# Mutating a nanobody against a DUF1330 protein

The target is a DUF1330 domain-containing protein from Bacteroidota.

Target sequence: MQLIQIFLPLIEKETKDFARNLYTEIRKELMENFGGITTYTRSPATGLWKEESDKTVKDKIIIYEVMAEDLNRDWWKQYKQNLEEQFQQDEIIIRTWKIDVL

Starting nanobody, numbered sequentially along the chain: QVQLQESGGGLVAAGGSLRLSCAASGNTDNINVMGWYRQAPGKERELVASILRNGYADYADSVKGRFTISRDNAKNTVYLAMASLKPEDTAVYYCAALSFSREYGRSFAVDTTLYWGQGTQVTVSS

This is the structural model for those sequences.
Amino acid sequence: MQLIQIFLPLIEKETKDFARNLYTEIRKELMENFGGITTYTRSPATGLWKEESDKTVKDKIIIYEVMAEDLNRDWWKQYKQNLEEQFQQDEIIIRTWKIDVL
Amino acid sequence: QVQLQESGGGLVAAGGSLRLSCAASGNTDNINVMGWYRQAPGKERELVASILRNGYADYADSVKGRFTISRDNAKNTVYLAMASLKPEDTAVYYCAALSFSREYGRSFAVDTTLYWGQGTQVTVSS
């Protein structure tokens, strides 16, 4: 089994109701392709990294997580690009590792 | 740096139909979400419908099944087809567009700007 985690930006401004369907569409797509999703949204993680200016950027993130028997790399490459376009980001981080489900 | 122009409002009898249009101009490349809000006299502005660039749409419960949002990306225009109109649909309808800022490098940050049209009046008579 592969565990796949998608790190998504959290939109917290007064516009979050207007942007809600970005997240709804993602959950629907993942449910249809993987049959289940785990969301880590109640306690958003904080990401820290340096930019080229040596400035530390701090963002809130949410995590959408799925399990798959196999990792379809072509599908995930295309889906990663779709998410990057949706959020207007240079990169959306998707992590995966092998797991055993008992 | 985005301008929104609504059209198509007016007076209509209950049970009738209207079609609103909103054309976006200016720096429209980063607009992902477009949609419609409405504000009745003495009430707060409320979301009616929104649509993503890829066509995925969402609706307020009060308009589901009666209103249809659509979008022409080539014309940067969003439409609201309103059917089975009720007196409680009477409001000023505002077009809205959400622009995302591109972030330099790897980032989880999404900076957004919400643009508004000037509004178009819809009045539904009983």
């Amino acid at each position: 089994m592969q565990l796949i985690q998608i790190f998504l930006p959290l939109i917290e401004k007064e516009t979050k109701d207007f942007a809600r369907n970005l997240y709804t569409e993602i959950r629907k797509e993942l449910m249809e392709n993987f049959g289940g999703i785990t969301t880590y949204t109640r306690s958003p993680a904080t990401g820290l990294w340096k930019e080229e200016s040596d400035k530390t950027v701090k963002d809130k993130i949410i995590i959408y997580e799925v399990m798959a028997e196999d990792l379809n790399r072509d599908w995930w490459k295309q889906y990663k690009q779709n998410l990057e376009e949706q959020f207007q980001q240079d990169e959306i981080i998707i992590r995966t590792w092998k797991i055993d489900v008992l | 740096q985005v301008q929104l122009q609504e059209s198509g409002g007016g007076l209509v009898a209950a049970g009738g139909s209207l079609r609103l249009s909103c054309a976006a101009s200016g720096n429209t490349d980063n607009i992902n979400v477009m949609g419609w809000y409405r504000q009745a006299p003495g009430k707060e502005r409320e979301l009616v419908a929104s649509i993503l660039r890829n066509g995925y749409a969402d609706y307020a419960d009060s308009v589901k099944g009666r209103f249809t949002i659509s979008r022409d990306n080539a014309k940067n225009t969003v439409y609201l087809a309103m059917a089975s109109l009720k007196p409680e649909d009477t409001a000023v309808y505002y077009c809205a567009a959400l622009s995302f800022s591109r972030e330099y490098g790897r980032s989880f940050a999404v900076d957004t700007t919400l643009y508004w049209g000037q509004g178009t009046q819809v009045t539904v008579s009983s």

All structures and outcomes here come from computational prediction, with nothing measured in a laboratory.

## Trial 1: N32Q

In the binder's CDR1, N32 hydrogen-bonds to the backbone of target Q86. With glutamine here, the design is expected to be a stronger binder and becomes the best design so far. The longer amide loses that bond and only grazes target E85, Q86 and Q88, so the contacts do not explain the gain.

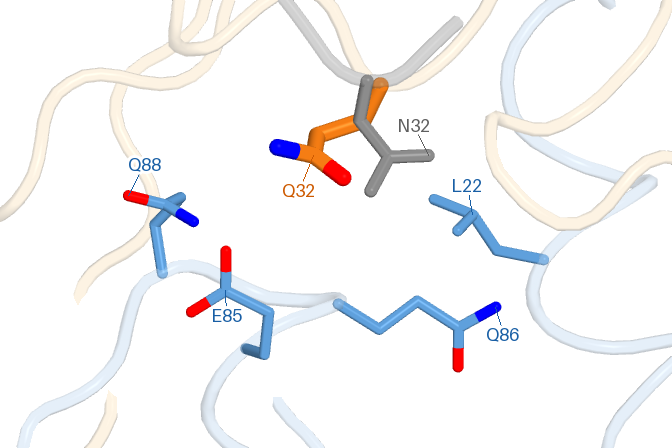
N32Q near target E85, Q86 and Q88, with the old side chain gray, the new one orange and target residues blue. Only one of the repeated predictions is pictured each time, with dashes for its possible hydrogen bonds; the description keeps to bonds found in a majority of the models.

## Trial 2: S50N+N54S

In CDR2, binder S50 rests against target F18, while binder N54 brushes target E25 and Q86. The pair is expected to give a stronger binder and is carried forward. N50 still packs against target F18 and hydrogen-bonds to its backbone and to N21; binder S54 hydrogen-bonds to target E25. These polar links probably secure CDR2 on the target helix, though neither mutation can be credited alone.

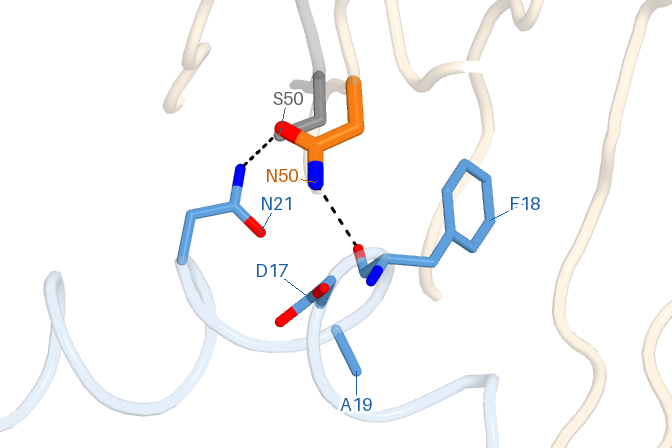
S50N beside target D17, F18, A19 and N21.

## Trial 3: A109G

Binder A109, in CDR3, makes a backbone hydrogen bond to target Q89. Removing its methyl group leaves predicted binding about the same, so alanine stays. G109 bonds through its backbone to target D59 and Q89, and binder F108 gains contact with target G47. Backbone bonds need no side chain, which may explain the tolerance.

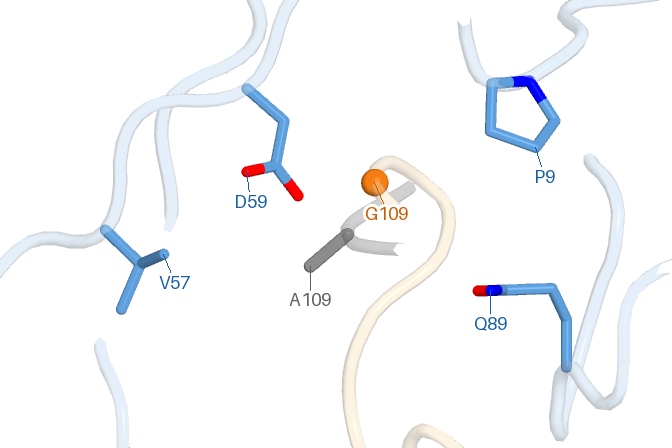
A109G with target P9, V57, D59 and Q89.

## Trial 4: S107P

Binder S107, also in CDR3, hydrogen-bonds to target D59. The proline variant is expected to bind about as well as the best design so far and is not kept. P107 lies against target W49, and binder R106 gains a salt bridge with target D59, perhaps offsetting the lost hydrogen bond.

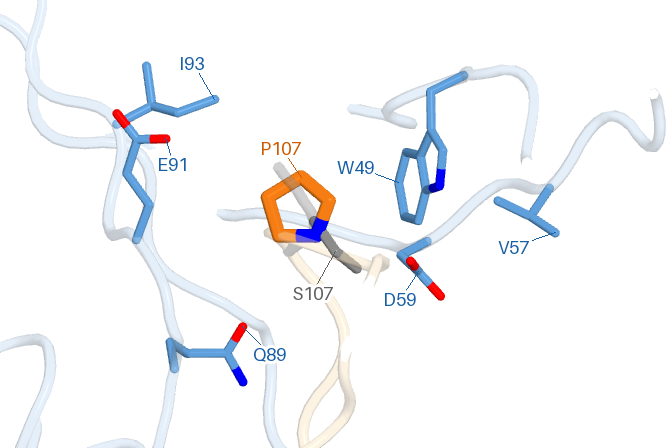
S107P near target W49 and D59.

## Trial 5: Q32T

Binder Q32 lightly touches target E85, Q86 and Q88. A weaker binder is expected with threonine, so glutamine remains. T32 packs against target F87 and Q88, and binder R53 gains a salt bridge with target E85. However, binder L52 and S54 lose their interactions with target E25, and binder Y56 loses its bond to target N21. The gains may come at the cost of CDR2's hold on the helix.

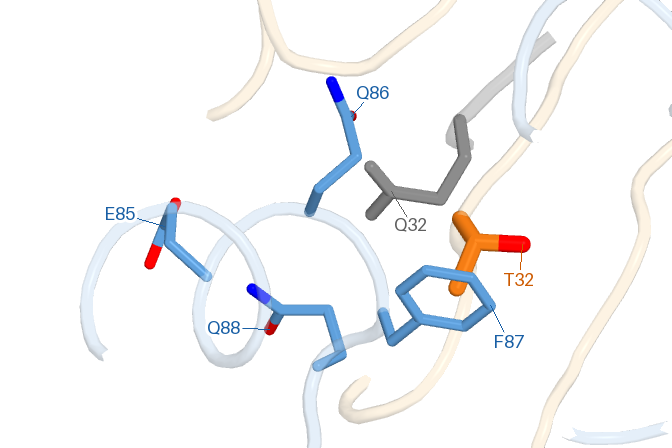
Q32T beside target E85, Q86, F87 and Q88.

## Trial 6: Y56K+R102Q+F108S+A109I

In CDR2, binder Y56 lies along target N21, T24 and E25. In CDR3, R102 forms a salt bridge with target D90, F108 nestles among target F7, W49, D59, I61 and I93, and the binder's A109 backbone bonds to target Q89.

The combination is expected to be a weaker binder and is dropped. K56 packs only against target E25, Q102 hydrogen-bonds to target D90, S108 pairs with the backbone of target L10, and I109 makes little contact. Losing the ring at 108 from its largely hydrophobic patch is a plausible cause, but is not isolated.

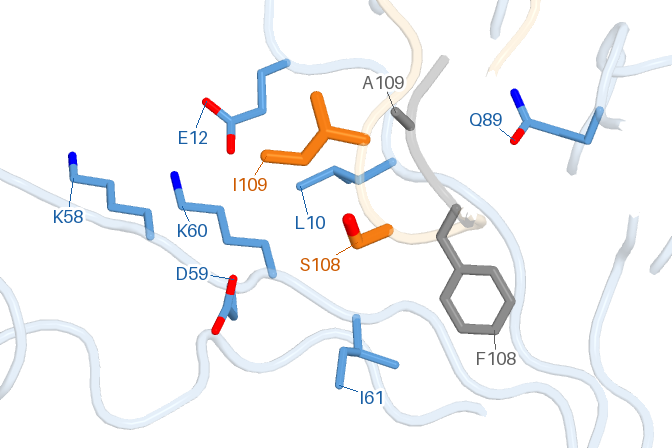
F108S+A109I near target L10, K58, D59 and I61.

## Trial 7: Y56F+F100I+R106I+T112P

Binder Y56 touches target N21, T24 and E25. In CDR3, F100 contacts target I11, L22, F87 and Q88. Binder R106 meets target W49 and I93 and forms a salt bridge with E91, while binder T112 has no lasting contact.

This variant is expected to be a stronger binder, and all four mutations are carried forward. F56 keeps the tyrosine's contacts and adds target K28, while P112 replaces binder L114 against target T15. I100 packs only against target Q88, and I106 merely skims the arginine's former partners. Added packing and proline's rigidity may outweigh those losses, though each mutation's share is unknown.

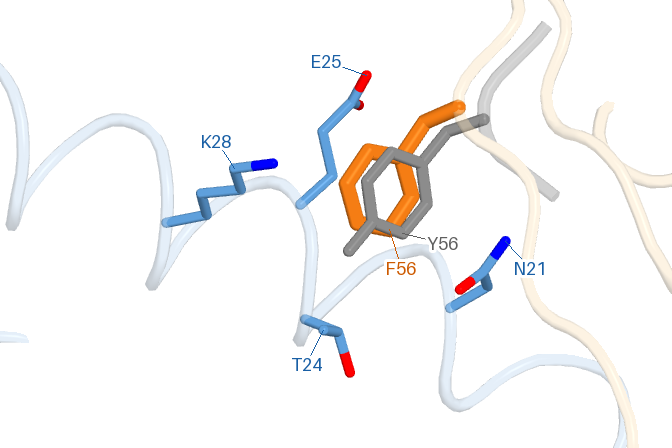
Y56F alongside target N21, T24, E25 and K28.

## Trial 8: A109F

The backbone of binder A109 now bonds to target D59 and Q89. Phenylalanine makes little difference to expected binding and is not adopted. The bond to target Q89 persists and the ring finds no packing partner, again suggesting that this position works through its backbone.

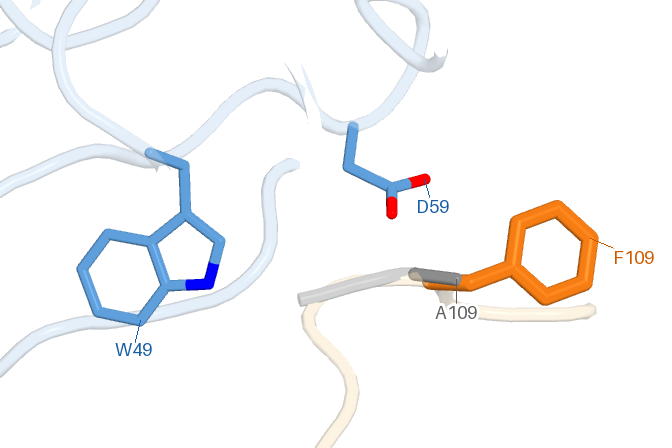
A109F near target W49 and D59.

## Trial 9: D58N

Binder D58, in CDR2, makes only glancing contact with target R20 and N21. Its neutral counterpart is expected to be a comparable binder, so aspartate stays. N58 just brushes target N21, and the charge appears to matter little in this design.

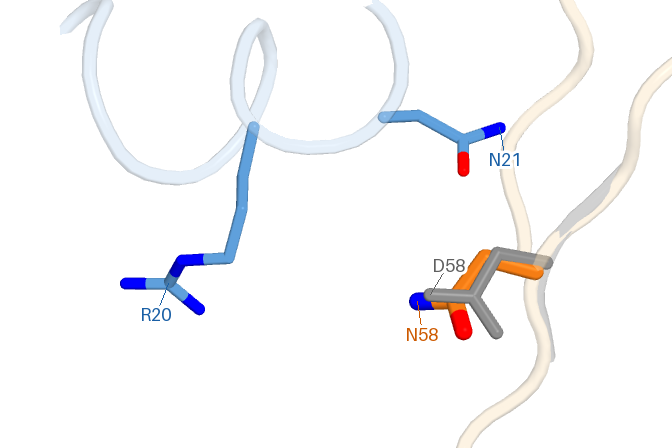
D58N beside target R20 and N21.

## Trial 10: I51R+F108L

Binder I51, in CDR2, grazes target N21, while binder F108 sits among target F7, W49, D59, I61 and I93. Together the mutations are expected to yield a weaker binder, and neither is kept. R51 finds no stable partner, and L108 no longer reaches target F7 or I93. Leucine may be too small for the patch, although arginine at a usually inward-facing position could also disturb CDR2.

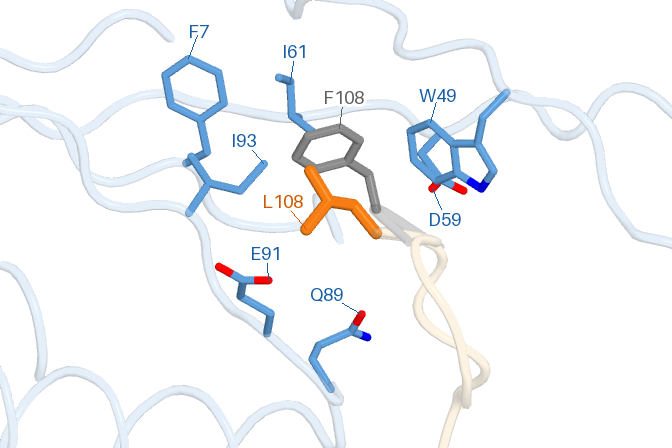
F108L among target F7, W49, D59, I61 and I93.

## Trial 11: N30F+G35V+P112L+L114I

In the binder's CDR1, N30 contacts target Q88 and G35 lies at the edge of target F18. In CDR3, P112 rests on target T15 and binder L114 on target F18.

A far weaker binder is expected, and the set is discarded. F30 still meets target Q88, L112 touches target I11 and T15, and binder V35, I114 and W116 all contact target F18. Yet that residue loses its packing with binder L47 and its backbone bond to binder N50. Added bulk may unseat its ring, though no single mutation can be blamed.

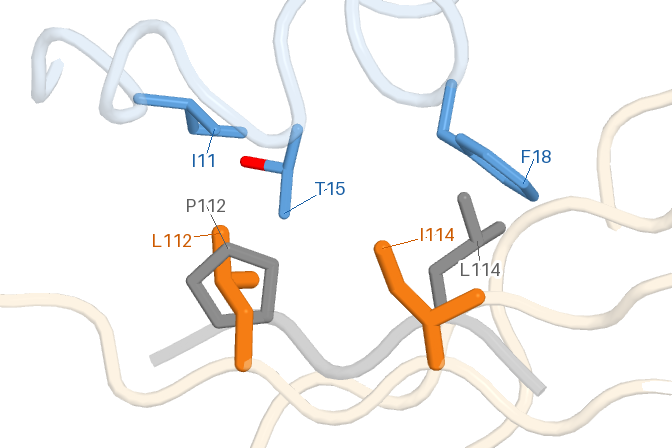
P112L+L114I with target I11, T15 and F18.

## Trial 12: Y104H

Binder Y104, in CDR3, leans against target D90. Predicted binding is essentially unchanged with histidine, and tyrosine is retained. H104 scarcely reaches target D90, while binder R102 gains a hydrogen bond to the backbone of target Q89. The tyrosine's contact seems minor or easily replaced.

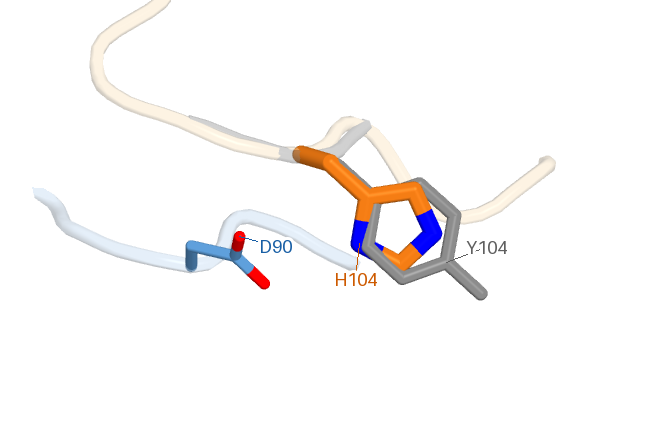
Y104H next to target D90.

## Trial 13: I100S

Binder I100 packs against target Q88. The serine variant is expected to be a far weaker binder and is rejected. S100 only brushes target F87 and Q88. Binder E103 loses its backbone pairing with target Q88 and its contact with Q89, and binder Q32 no longer packs against target Q86. Despite gains elsewhere, including a salt bridge from binder D111 to target K13, holding this target loop seems to require nonpolar bulk at 100.

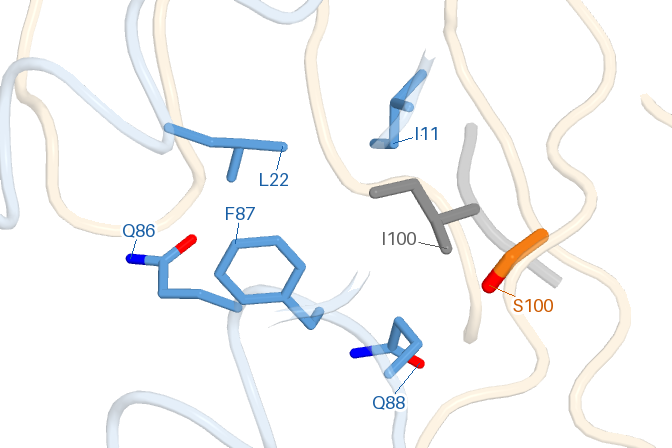
I100S near target Q86, F87 and Q88.

## Trial 14: G35S

Binder G35 makes faint contact with target F18. Serine here is expected to make a weaker binder, so glycine stays. S35 has no steady partner on the target. Target F18 gains contact with binder W116 but loses binder V33, L47 and the backbone bond to N50. This echoes the variant containing G35V and suggests that glycine leaves room the ring needs.

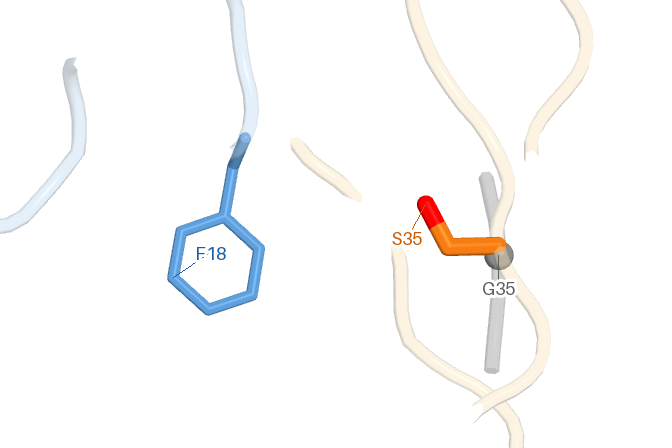
G35S beside target F18.

## Trial 15: N50A+F56L

Binder N50 hydrogen-bonds to target N21 and the F18 backbone, while binder F56 spans target N21, T24, E25 and K28. With both shortened, a weaker binder is expected, and the best design so far stands. A50 touches target F18 without either hydrogen bond, and L56 reaches only target N21 and E25. Either loss could loosen CDR2 on the helix.

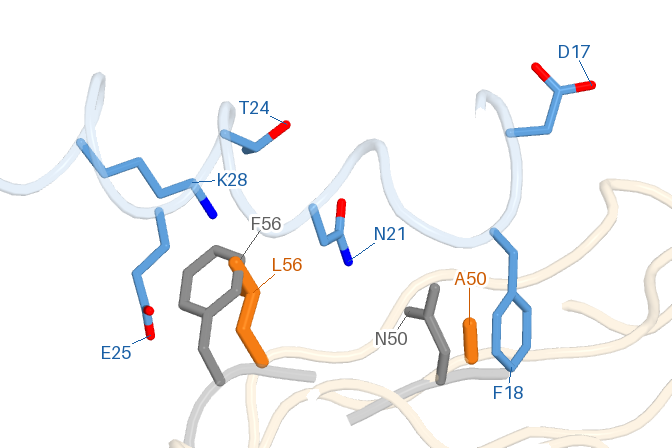
N50A+F56L with target F18, N21, T24, E25 and K28.

## Trial 16: L52I+D58E+F108D+A109T

Binder L52 lies on target N21, L22 and E25, and binder D58 grazes target R20 and N21. In CDR3, F108 fills the patch around target W49, and A109 makes backbone bonds to target D59 and Q89.

The result is expected to be a weaker binder and is set aside. I52 and T109 preserve the earlier contacts, and E58 adds a hydrogen bond to target T24. Binder D108 loses target F7 and I93 and brings a negative charge close to target D59. Repulsion and lost packing are likely contributors, though D108 is not tested alone.

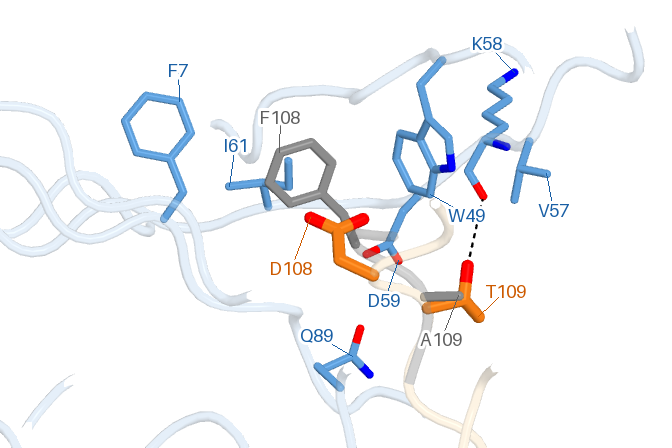
F108D+A109T near target F7, W49, D59, I61 and Q89.

## Trial 17: M34Y+L52F+D58S+P112I

Binder M34, in CDR1, skims target F18, and binder D58 skims target R20 and N21. Binder L52 packs against target N21, L22 and E25, and binder P112 against target T15. The mutant is expected to be a far weaker binder and is not kept. Its position on the target cannot be modelled with confidence, so no contacts are available to explain the drop.

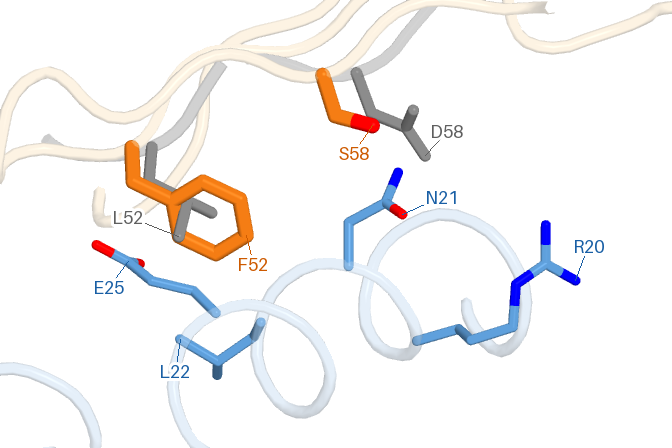
L52F+D58S with target R20, N21, L22 and E25.

## Trial 18: L98F+S107D

In CDR3, binder L98 contacts target T15, F18 and A19, while binder S107 now lightly touches target W49, D59 and Q89. This pair is expected to produce a far weaker binder and is dropped. F98 gains target I11 but loses A19, and binder N50 loses its bond to the target F18 backbone. Binder D107 sits near the acidic target residues E51 and D59. Crowding, charge repulsion or both may be responsible.

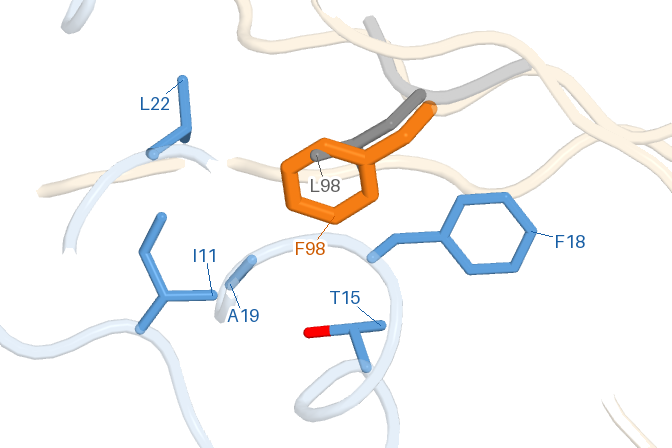
L98F among target I11, T15, F18, A19 and L22.

## The final design: N32Q+S50N+N54S+Y56F+F100I+R106I+T112P

The best design overall comes from trial 7 and includes the mutations of trials 1 and 2. It is expected to be a far stronger binder than the starting nanobody, and its interface is predicted with moderate confidence.

Final sequence: QVQLQESGGGLVAAGGSLRLSCAASGNTDNIQVMGWYRQAPGKERELVANILRSGFADYADSVKGRFTISRDNAKNTVYLAMASLKPEDTAVYYCAALSISREYGISFAVDPTLYWGQGTQVTVSS

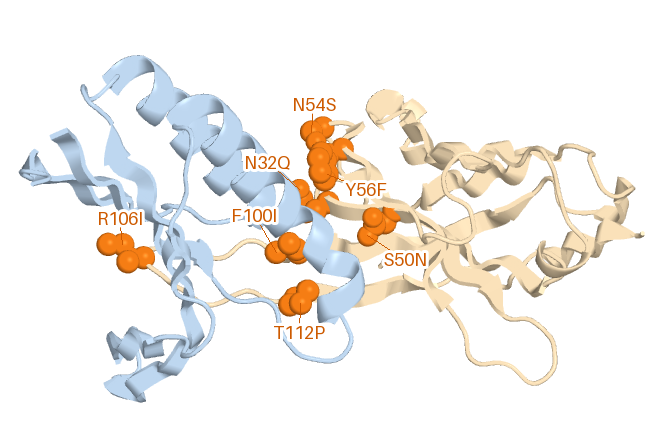
The final complex, with the target pale blue, the binder pale orange and side chains that differ from the start as orange spheres.

## What this target wants from a binder

The predictions favor a snug, mostly nonpolar cradle for target F18, built from binder V33, Y37, L47, A96, L98 and L114, with G35 apparently leaving space. Along the same target helix, they favor hydrogen-bonding side chains at binder positions 50 and 54, beside the hydrophobic L52 and F56.

In CDR3, the favored pattern is nonpolar bulk at 100 against target Q88, an aromatic ring at 108 among target F7, W49, I61 and I93, and backbone hydrogen bonds to target D59 and the Q88 to D90 loop. At binder position 32, glutamine is preferred over asparagine or threonine. Positions 58, 104 and 109 tolerate the single mutations tried.

The predictions argue against crowding target F18, adding a side chain at binder position 35, placing serine at 100, shrinking 108, or putting acidic residues at 107 or 108 near target D59. The evidence is most direct for positions 32, 35 and 100, which are mutated singly; the other preferences are inferred from combined mutations and modelled contacts.